The starting design was a helical minibinder of 94 residues, modelled with its second helix lying across the strands of its target, a DUF2283 domain-containing protein from Gloeocapsopsis.

Target sequence: MKFTYDKATDDAYIKFSPKSVVDSIEIEEDIVFDLDENDEVIGVEILSLKNKTPEQLRNIYRYSEYPIKNEDIQELKDIFSCFIPCGV

Starting design: SIADLIDALFDKKLPGKLTEMQDIKARRLVRKLVKDFLEGVKEGKSEADGKRIAKQAIKDFVKEKMSNFSEDEQDDITSRMVDIFEIAVSVALQ

Predicted starting complex, target first:
Amino acid sequence: MKFTYDKATDDAYIKFSPKSVVDSIEIEEDIVFDLDENDEVIGVEILSLKNKTPEQLRNIYRYSEYPIKNEDIQELKDIFSCFIPCGV
Amino acid sequence: SIADLIDALFDKKLPGKLTEMQDIKARRLVRKLVKDFLEGVKEGKSEADGKRIAKQAIKDFVKEKMSNFSEDEQDDITSRMVDIFEIAVSVALQ
């Protein structure tokens, strides 16, 4: 897994897999899922990361149409705990 | 796959020029534009119109998201991204 954070723009990207991105969906404003050829989520982009509420971040875990794998959810939670001290 | 081709073309034509976040967003834009163009051609839309729309979208994106570059550098990046788009759609239509 690779985490990229641009301090100047507060934009974050988390890539779970080295697979090629073949499609992208905006699940809500400022949050994009990158998908592989099997419609599995292999990357997540979050704009304005520090401005996100815990509930907005929890929506990433709850998005049912393209669910994130459980092992990747745990890695996201670990990353978000560095930016949002409230439990996500 | 076309997605792999687009990534390879970015690696070749824009190596190390963009920030990591600019690169991610640029690749996503070109993937979307290629997909939208191919769907439009399948629906019978003009290729010339589709290319013009894609070129304008790339130009607008570079102006908005790459303002750290000079106008000449923005024009160069735009030209390289347009080249990537045109190569990808050409291969996909073969």
């Amino acid at each position: 897994m690779k985490f990229t954070y641009d301090k100047a723009t507060d934009d974050a990207y988390i890539k779970f897999s080295p697979k090629s991105v073949v499609d992208s969906i905006e699940i809500e404003e400022d949050i994009v899922f990158d998908l592989d050829e099997n419609d599995e989520v292999i990357g997540v982009e979050i704009l304005s990361l520090k401005n996100k509420t815990p509930e907005q971040l929890r929506n990433i875990y709850r998005y049912s149409e393209y669910p994130i794998k459980n092992e990747d959810i745990q890695e996201l939670k670990d990353i978000f705990s560095c930016f949002i001290p409230c439990g996500v | 796959s076309i997605a792999d081709l687009i990534d390879a073309l970015f690696d070749k034509k824009l190596p190390g020029k963009l920030t990591e976040m600019q690169d991610i967003k640029a690749r996503r834009l070109v993937r979307k534009l290629v997909k939208d163009f191919l769907e439009g051609v399948k629906e019978g839309k003009s290729e010339a119109d589709g290319k013009r729309i894609a070129k304008q979208a790339i130009k607008d994106f570079v102006k908005e998201k790459m303002s750290n570059f000079s106008e000449d550098e923005q024009d160069d990046i735009t030209s390289r991204m347009v080249d990537i788009f045109e190569i990808a759609v050409s291969v996909a239509l073969q």

Nothing here was measured at the bench, and every structure and outcome came from computational prediction.

Near the start of helix 2, binder E20 formed a salt bridge with target K2 and a hydrogen bond with target T4. Binder M21 nestled against target D11, A12, Y13 and E45, and binder I24 also leaned on that tyrosine. Basic side chains then met the target's acids: binder K25 paired with D11 and E45, R28 with D34 and E45, and K35 with D23. Binder R31 rested on target V21, while from helix 1, A3 touched target V22 and D4 hydrogen-bonded to target S20.

Each variant was built on the template, the best design so far, and its edits were kept only if it improved on that template. All edits were to the binder.

K25L and D36G, applied to the starting design, yielded a binder predicted to be about equivalent to it. In helix 2, the leucine gave up the lysine's salt bridges to target D11 and E45 and lay against target E45 and L47 instead. Position 36 had no lasting contact either way. Binder K65, in helix 3, took over target D11, and R31 replaced R28 as the partner of target D34, while binder E20 lost its hydrogen bond. These exchanges may have roughly cancelled, and neither edit was kept.

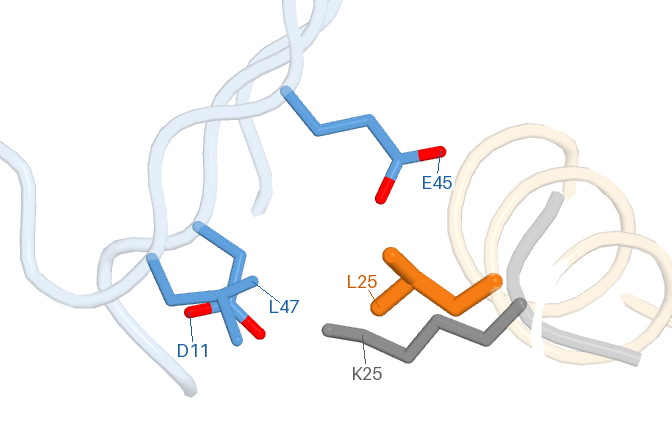
K25L beside target D11, E45 and L47, with the old side chain in gray, the new one in orange and target residues in blue. Only one of the repeated predictions is pictured each time, with dashes for its possible hydrogen bonds; the text counts only contacts that most of the models share.

The F10V and K25L variant was predicted to enhance affinity greatly. Binder L25 met target L47, a natural hydrophobic partner, and binder K65 again picked up target D11. Binder R31 gained a hydrogen bond to target S24, although E20 lost its hydrogen bond to target T4 and R28 its bridge to target D34. Position 10, in helix 1, had no steady contact before or after. Since K25L had also appeared in the previous variant, the leucine alone could not be credited: F10V may have helped indirectly, or D36G may have masked a benefit. This variant became the template.

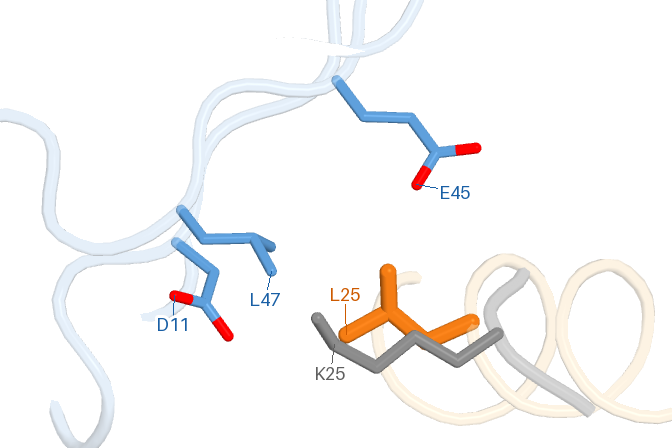
K25L with target D11, E45 and L47.

Variant M21L, L25E, R31Q and K65R behaved in the model as a severely compromised binder. It could not be placed reliably, so only the old contacts offered clues. Binder M21 had spread across target T4, D6, D11, A12 and Y13, a fit that branched leucine might not reproduce. Glutamate at 25 put an acid where leucine had met target L47, near acidic D11 and E45, and could have been repelled.

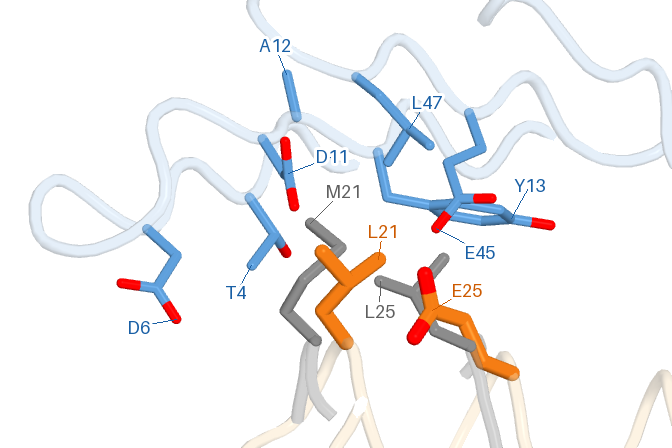
M21L and L25E with target T4, D6, D11, A12, Y13, E45 and L47.

On the prediction for A3L, R31L and K65R, binding would be much weaker. No dependable complex emerged. Leucine at 31 could not keep the arginine's hydrogen bond to target S24, and leucine at 3 may have been too bulky beside target V22. K65R preserved the charge facing target D11, but its own effect could not be separated.

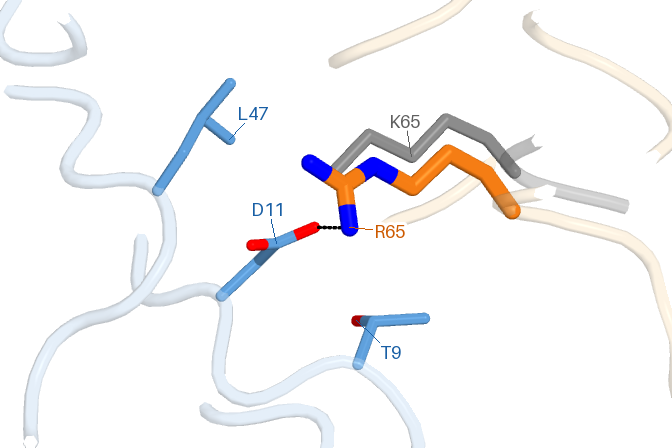
K65R with target T9, D11 and L47.

Predicted affinity for the A3M and E20D variant went down sharply. Methionine only grazed target V21 and V22, where alanine had sat against V22. Aspartate kept the salt bridge to target K2 but, being a carbon shorter than glutamate, no longer rested on T4. Binder R31 also lost its hydrogen bond to target S24, and new contact between binder L25 and target E45 evidently did not compensate. Preserving a charge may not be enough when the side chain's length also contributes.

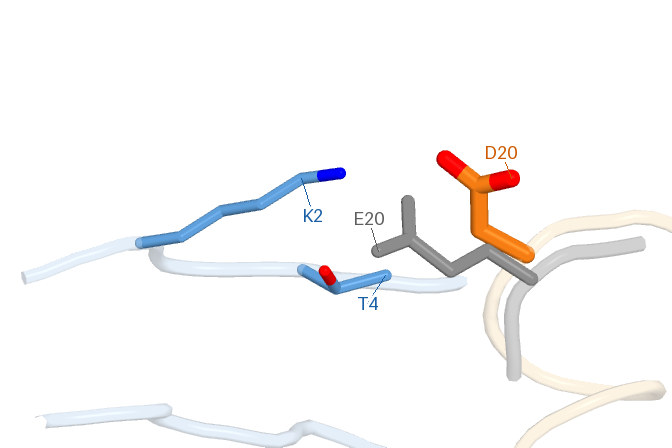
E20D with target K2 and T4.

A3I, E20T, M21L and I24Y together yielded what was predicted to be a far looser binder. Its position on the target was uncertain. Threonine removed the charge that had paired with target K2, and both binder residues lying on target Y13 changed shape at once. Any of these changes, or the larger residue beside target V22, could have disturbed the fit.

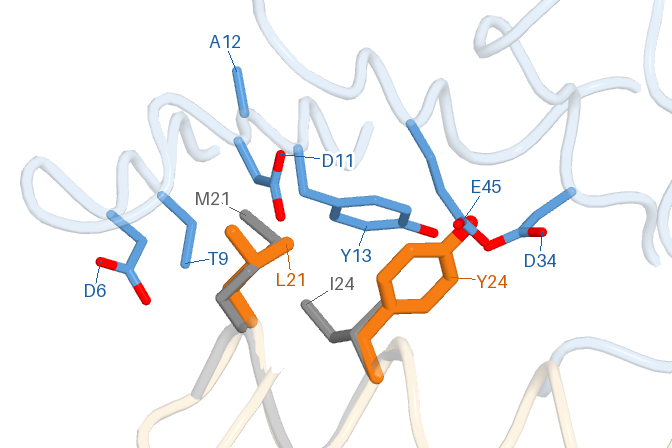
M21L and I24Y laid onto the template's pose, near target D11, A12, Y13 and E45.

In the modelled complex, L25R with R28L was a strongly affinity-reducing change. The pair swapped a hydrophobic and a basic residue one helical turn apart, and no trustworthy pose resulted. Binder R28 had lain along target S24 and V32 while bridging to E45, and binder L25 had touched target L47. The composition was unchanged, which suggested that the placement of each chemistry mattered.

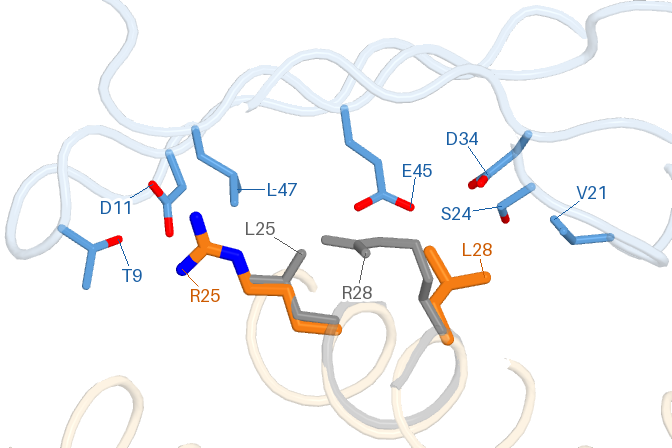
R28L and L25R laid onto the template's pose, near target D11, S24, D34, E45 and L47.

Variant E20D and K65H was modelled as a much poorer binder. The prediction did not settle on an arrangement. The shortened acid at 20 again faced target K2 and T4, while histidine, short and mostly uncharged at neutral pH, was probably a weak substitute for the lysine that had reached target D11.

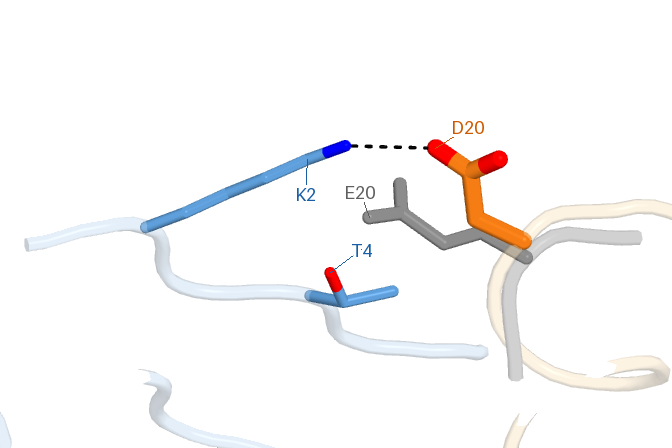
E20D next to target K2 and T4.

According to the prediction, E20P and R28M would weaken binding greatly. The binder's placement became unreliable. Both edits removed a charge used in a salt bridge, to target K2 and E45 respectively. Proline is often tolerated at the start of a helix, so the missing acid may have mattered more than backbone strain. Methionine could mimic arginine's greasy stem but not its charged tip.

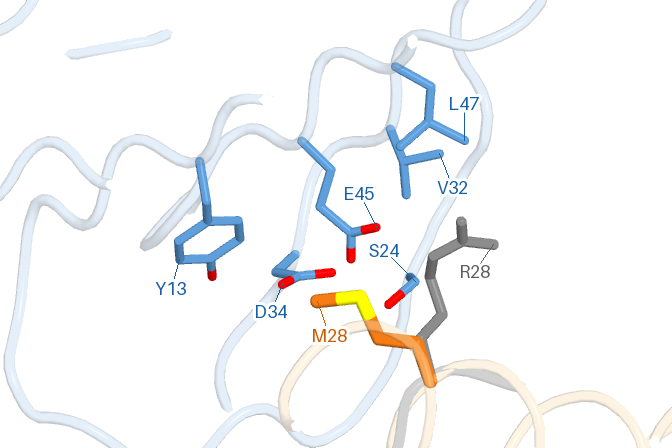
R28M laid onto the template's pose, near target S24, V32, D34 and E45.

For A3L, M21Q, I24V and R28M, predicted affinity fell steeply. No clear binding mode remained. Glutamine made position 21 polar, and valine trimmed the side chain resting on target Y13, plausibly thinning the hydrophobic center of the interface. The variant also lacked the charge for target E45 and carried extra bulk beside target V22, so no single cause stood out.

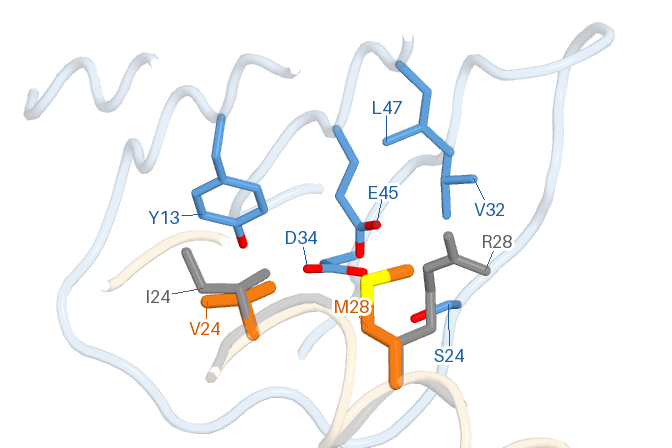
R28M and I24V laid onto the template's pose, near target Y13, V32, D34 and E45.

Applying M21F and K65H yielded a far looser binder in the prediction. The model could not position it with confidence. Both original residues had contacted target D11, the methionine by packing and the lysine by charge. A rigid ring may have been unable to follow the surface from target T4 to Y13 as flexible methionine did, though the histidine could equally have been responsible.

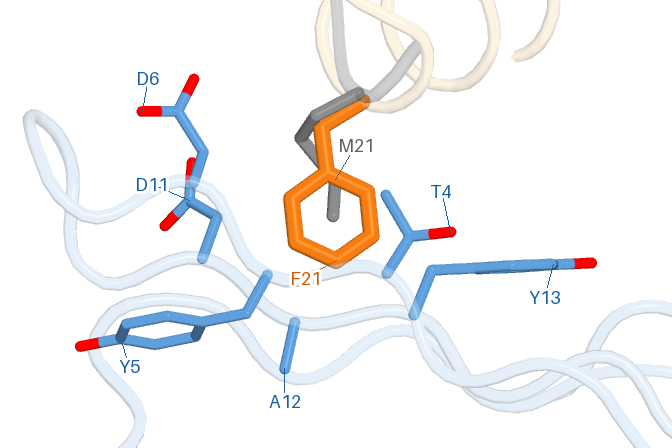
M21F laid onto the template's pose, near target T4, D6, D11, A12 and Y13.

The A3Q, T19I and R31K variant was predicted to reduce affinity by a wide margin. Its pose was unresolved. Binder T19, in the loop before helix 2, had only brushed target D6. Lysine kept the charge at 31 but lacked the broad guanidinium group of the arginine that had hydrogen-bonded to target S24, and glutamine was another enlargement beside target V22.

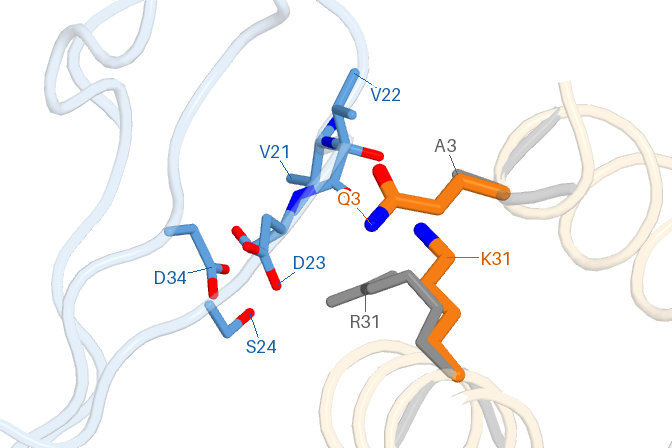
R31K and A3Q laid onto the template's pose, near target V21, V22, S24 and D34.

Variant A3S, R28Y and K35L behaved as a badly compromised binder in the model. It found no convincing seat on the target. Serine stayed small but was more polar against target V22. The other edits removed the positive charges paired with target E45 and D23, a likely cost on so acidic a surface.

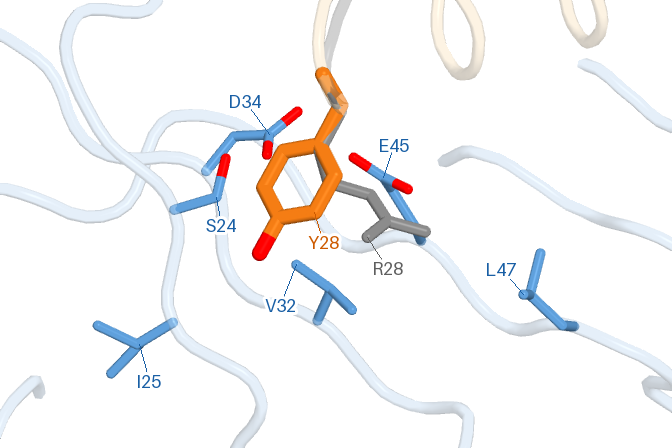
R28Y laid onto the template's pose, near target S24, V32, D34 and E45.

On the prediction for D4S, K12E and I87E, binding would be stronger. The contacts did not explain why. Binder D4, in helix 1, had by now only a faint contact with target S20, and serine made no steady one. Positions 12 in helix 1 and 87 in helix 4 had none before or after. An effect on the binder's own fold or surface was possible, and all three edits entered the template.

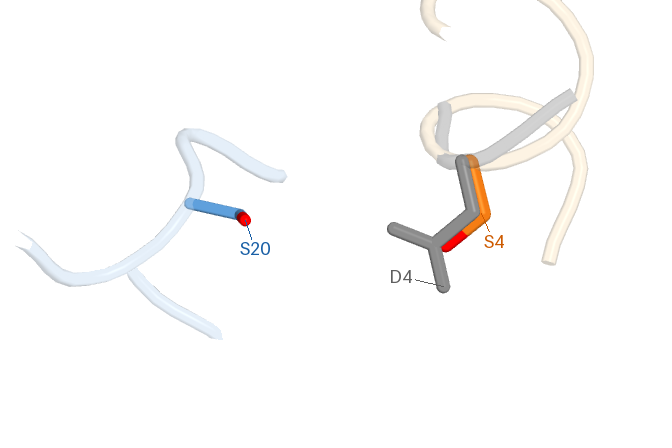
D4S with target S20.

Predicted affinity for the I24K, L25F and R31K variant dropped a long way. The complex was too uncertain to read. Lysine replaced an isoleucine that had fitted against target Y13 and E45, and phenylalanine enlarged the side chain facing target L47. Either could have upset close packing, while R31K again altered the partner of target S24.

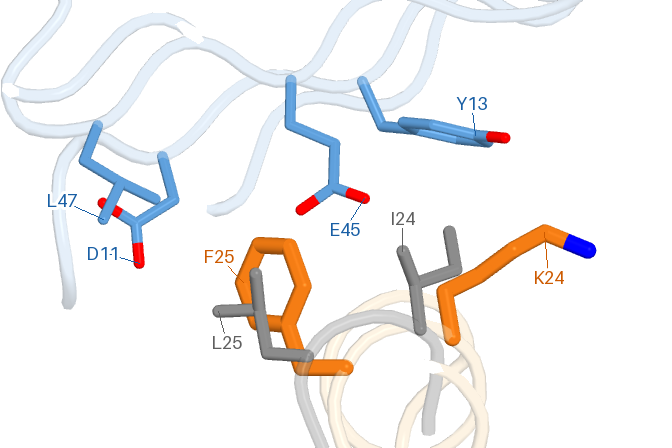
L25F and I24K with target D11, Y13, E45 and L47.

I24R and L29A yielded a binder predicted to be looser. Arginine kept contact with target Y13 and added salt bridges to D11 and E45, and binder R28 regained target D34. However, binder E20 came away from target T4, and binder M21 from T4 and D6. The new charge pairs may have come at the expense of packing near the start of helix 2. L29A, with no steady target contact, might also have loosened the binder's own structure.

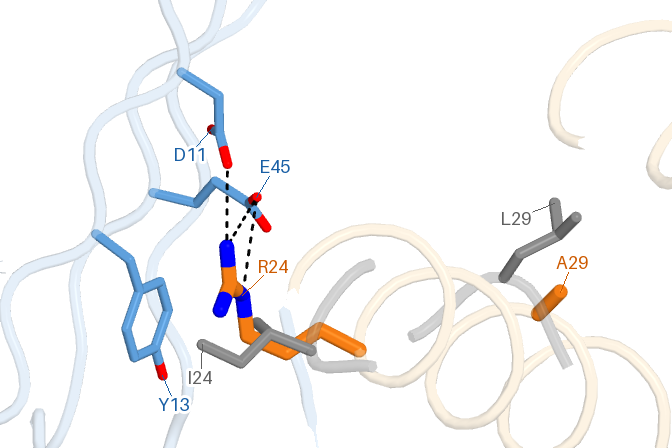
I24R and L29A with target D11, Y13 and E45.

For the modelled complex, D23N with R31Y was a heavily affinity-reducing change. No pose could be trusted. Binder D23, in helix 2, had made no lasting target contact. That left the tyrosine as the more direct suspect, since a stiff ring might not both lie on target V21 and reach S24 as arginine had, although the edits were not separated.

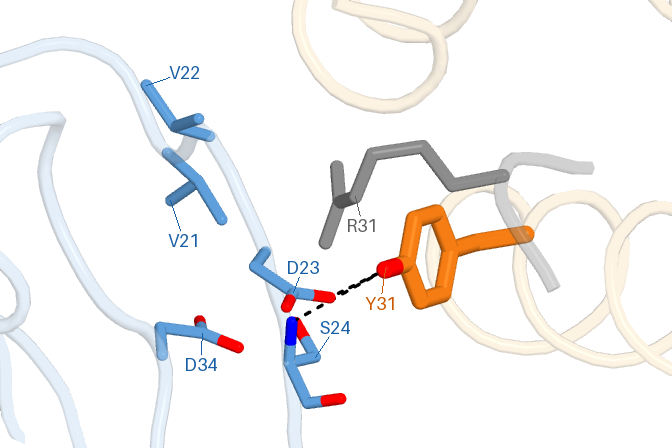
R31Y with target V21, V22, D23, S24 and D34.

Variant K17I, L29V, V30I and K45E behaved as an improved binder in the prediction. Binder positions 17 and 45 lay in loops, and 29 and 30 in helix 2, and none held a steady target contact before or after. Yet binder R31 gained a salt bridge to target D34. Small adjustments behind the binding face may have positioned that arginine better, though no single edit could be credited. All four were carried forward.

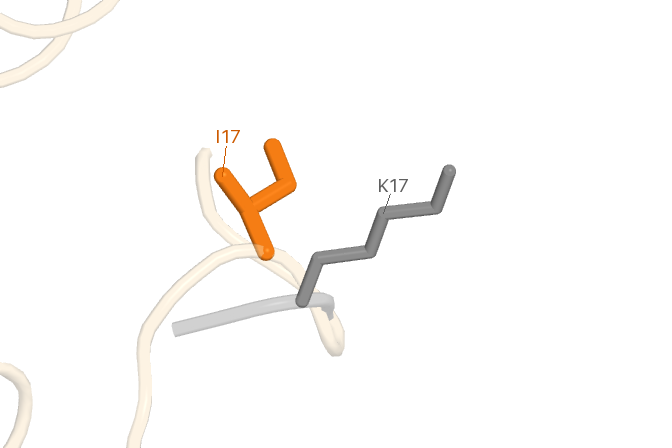
K17I, with no target residue close enough to be drawn.

That variant was the best overall, with a confidently modelled interface and far stronger predicted binding than the starting design. It carried D4S, F10V, K12E, K17I, K25L, L29V, V30I, K45E and I87E, of which only the leucine at 25 lay steadily against the target.

Final design: SIASLIDALVDEKLPGILTEMQDILARRVIRKLVKDFLEGVKEGESEADGKRIAKQAIKDFVKEKMSNFSEDEQDDITSRMVDIFEEAVSVALQ

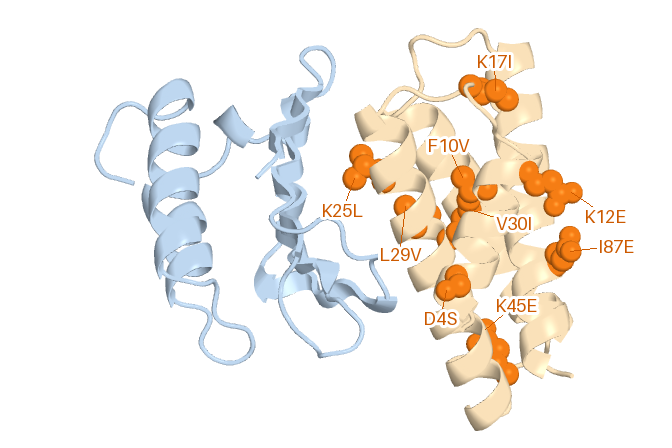
The final complex, with the target in pale blue, the binder in pale orange and side chains that differ from the start as orange spheres.

For this target, the predictions favored a helix with a hydrophobic center and long charged side chains around it. The center was flexible methionine at binder position 21, spanning target T4 to Y13, with isoleucine at 24 on target Y13 and leucine at 25 on target L47. Around it, the preferred design had glutamate at 20 for target K2 and T4, arginine at 28 for target S24, V32 and E45, and arginine at 31 for target V21, S24 and D34. Lysines at 35 and 65 met target D23 and D11, and a small alanine at 3 suited target V22.

Because edits always came in groups, these preferences remained inferences. The predictions argued against enlarging position 3, shortening the acid at 20, removing the basic side chains that faced target acids, or putting rings or new charges into the hydrophobic center, even where salt bridges could form. They favored keeping this face intact and exploring the positions behind and beside it.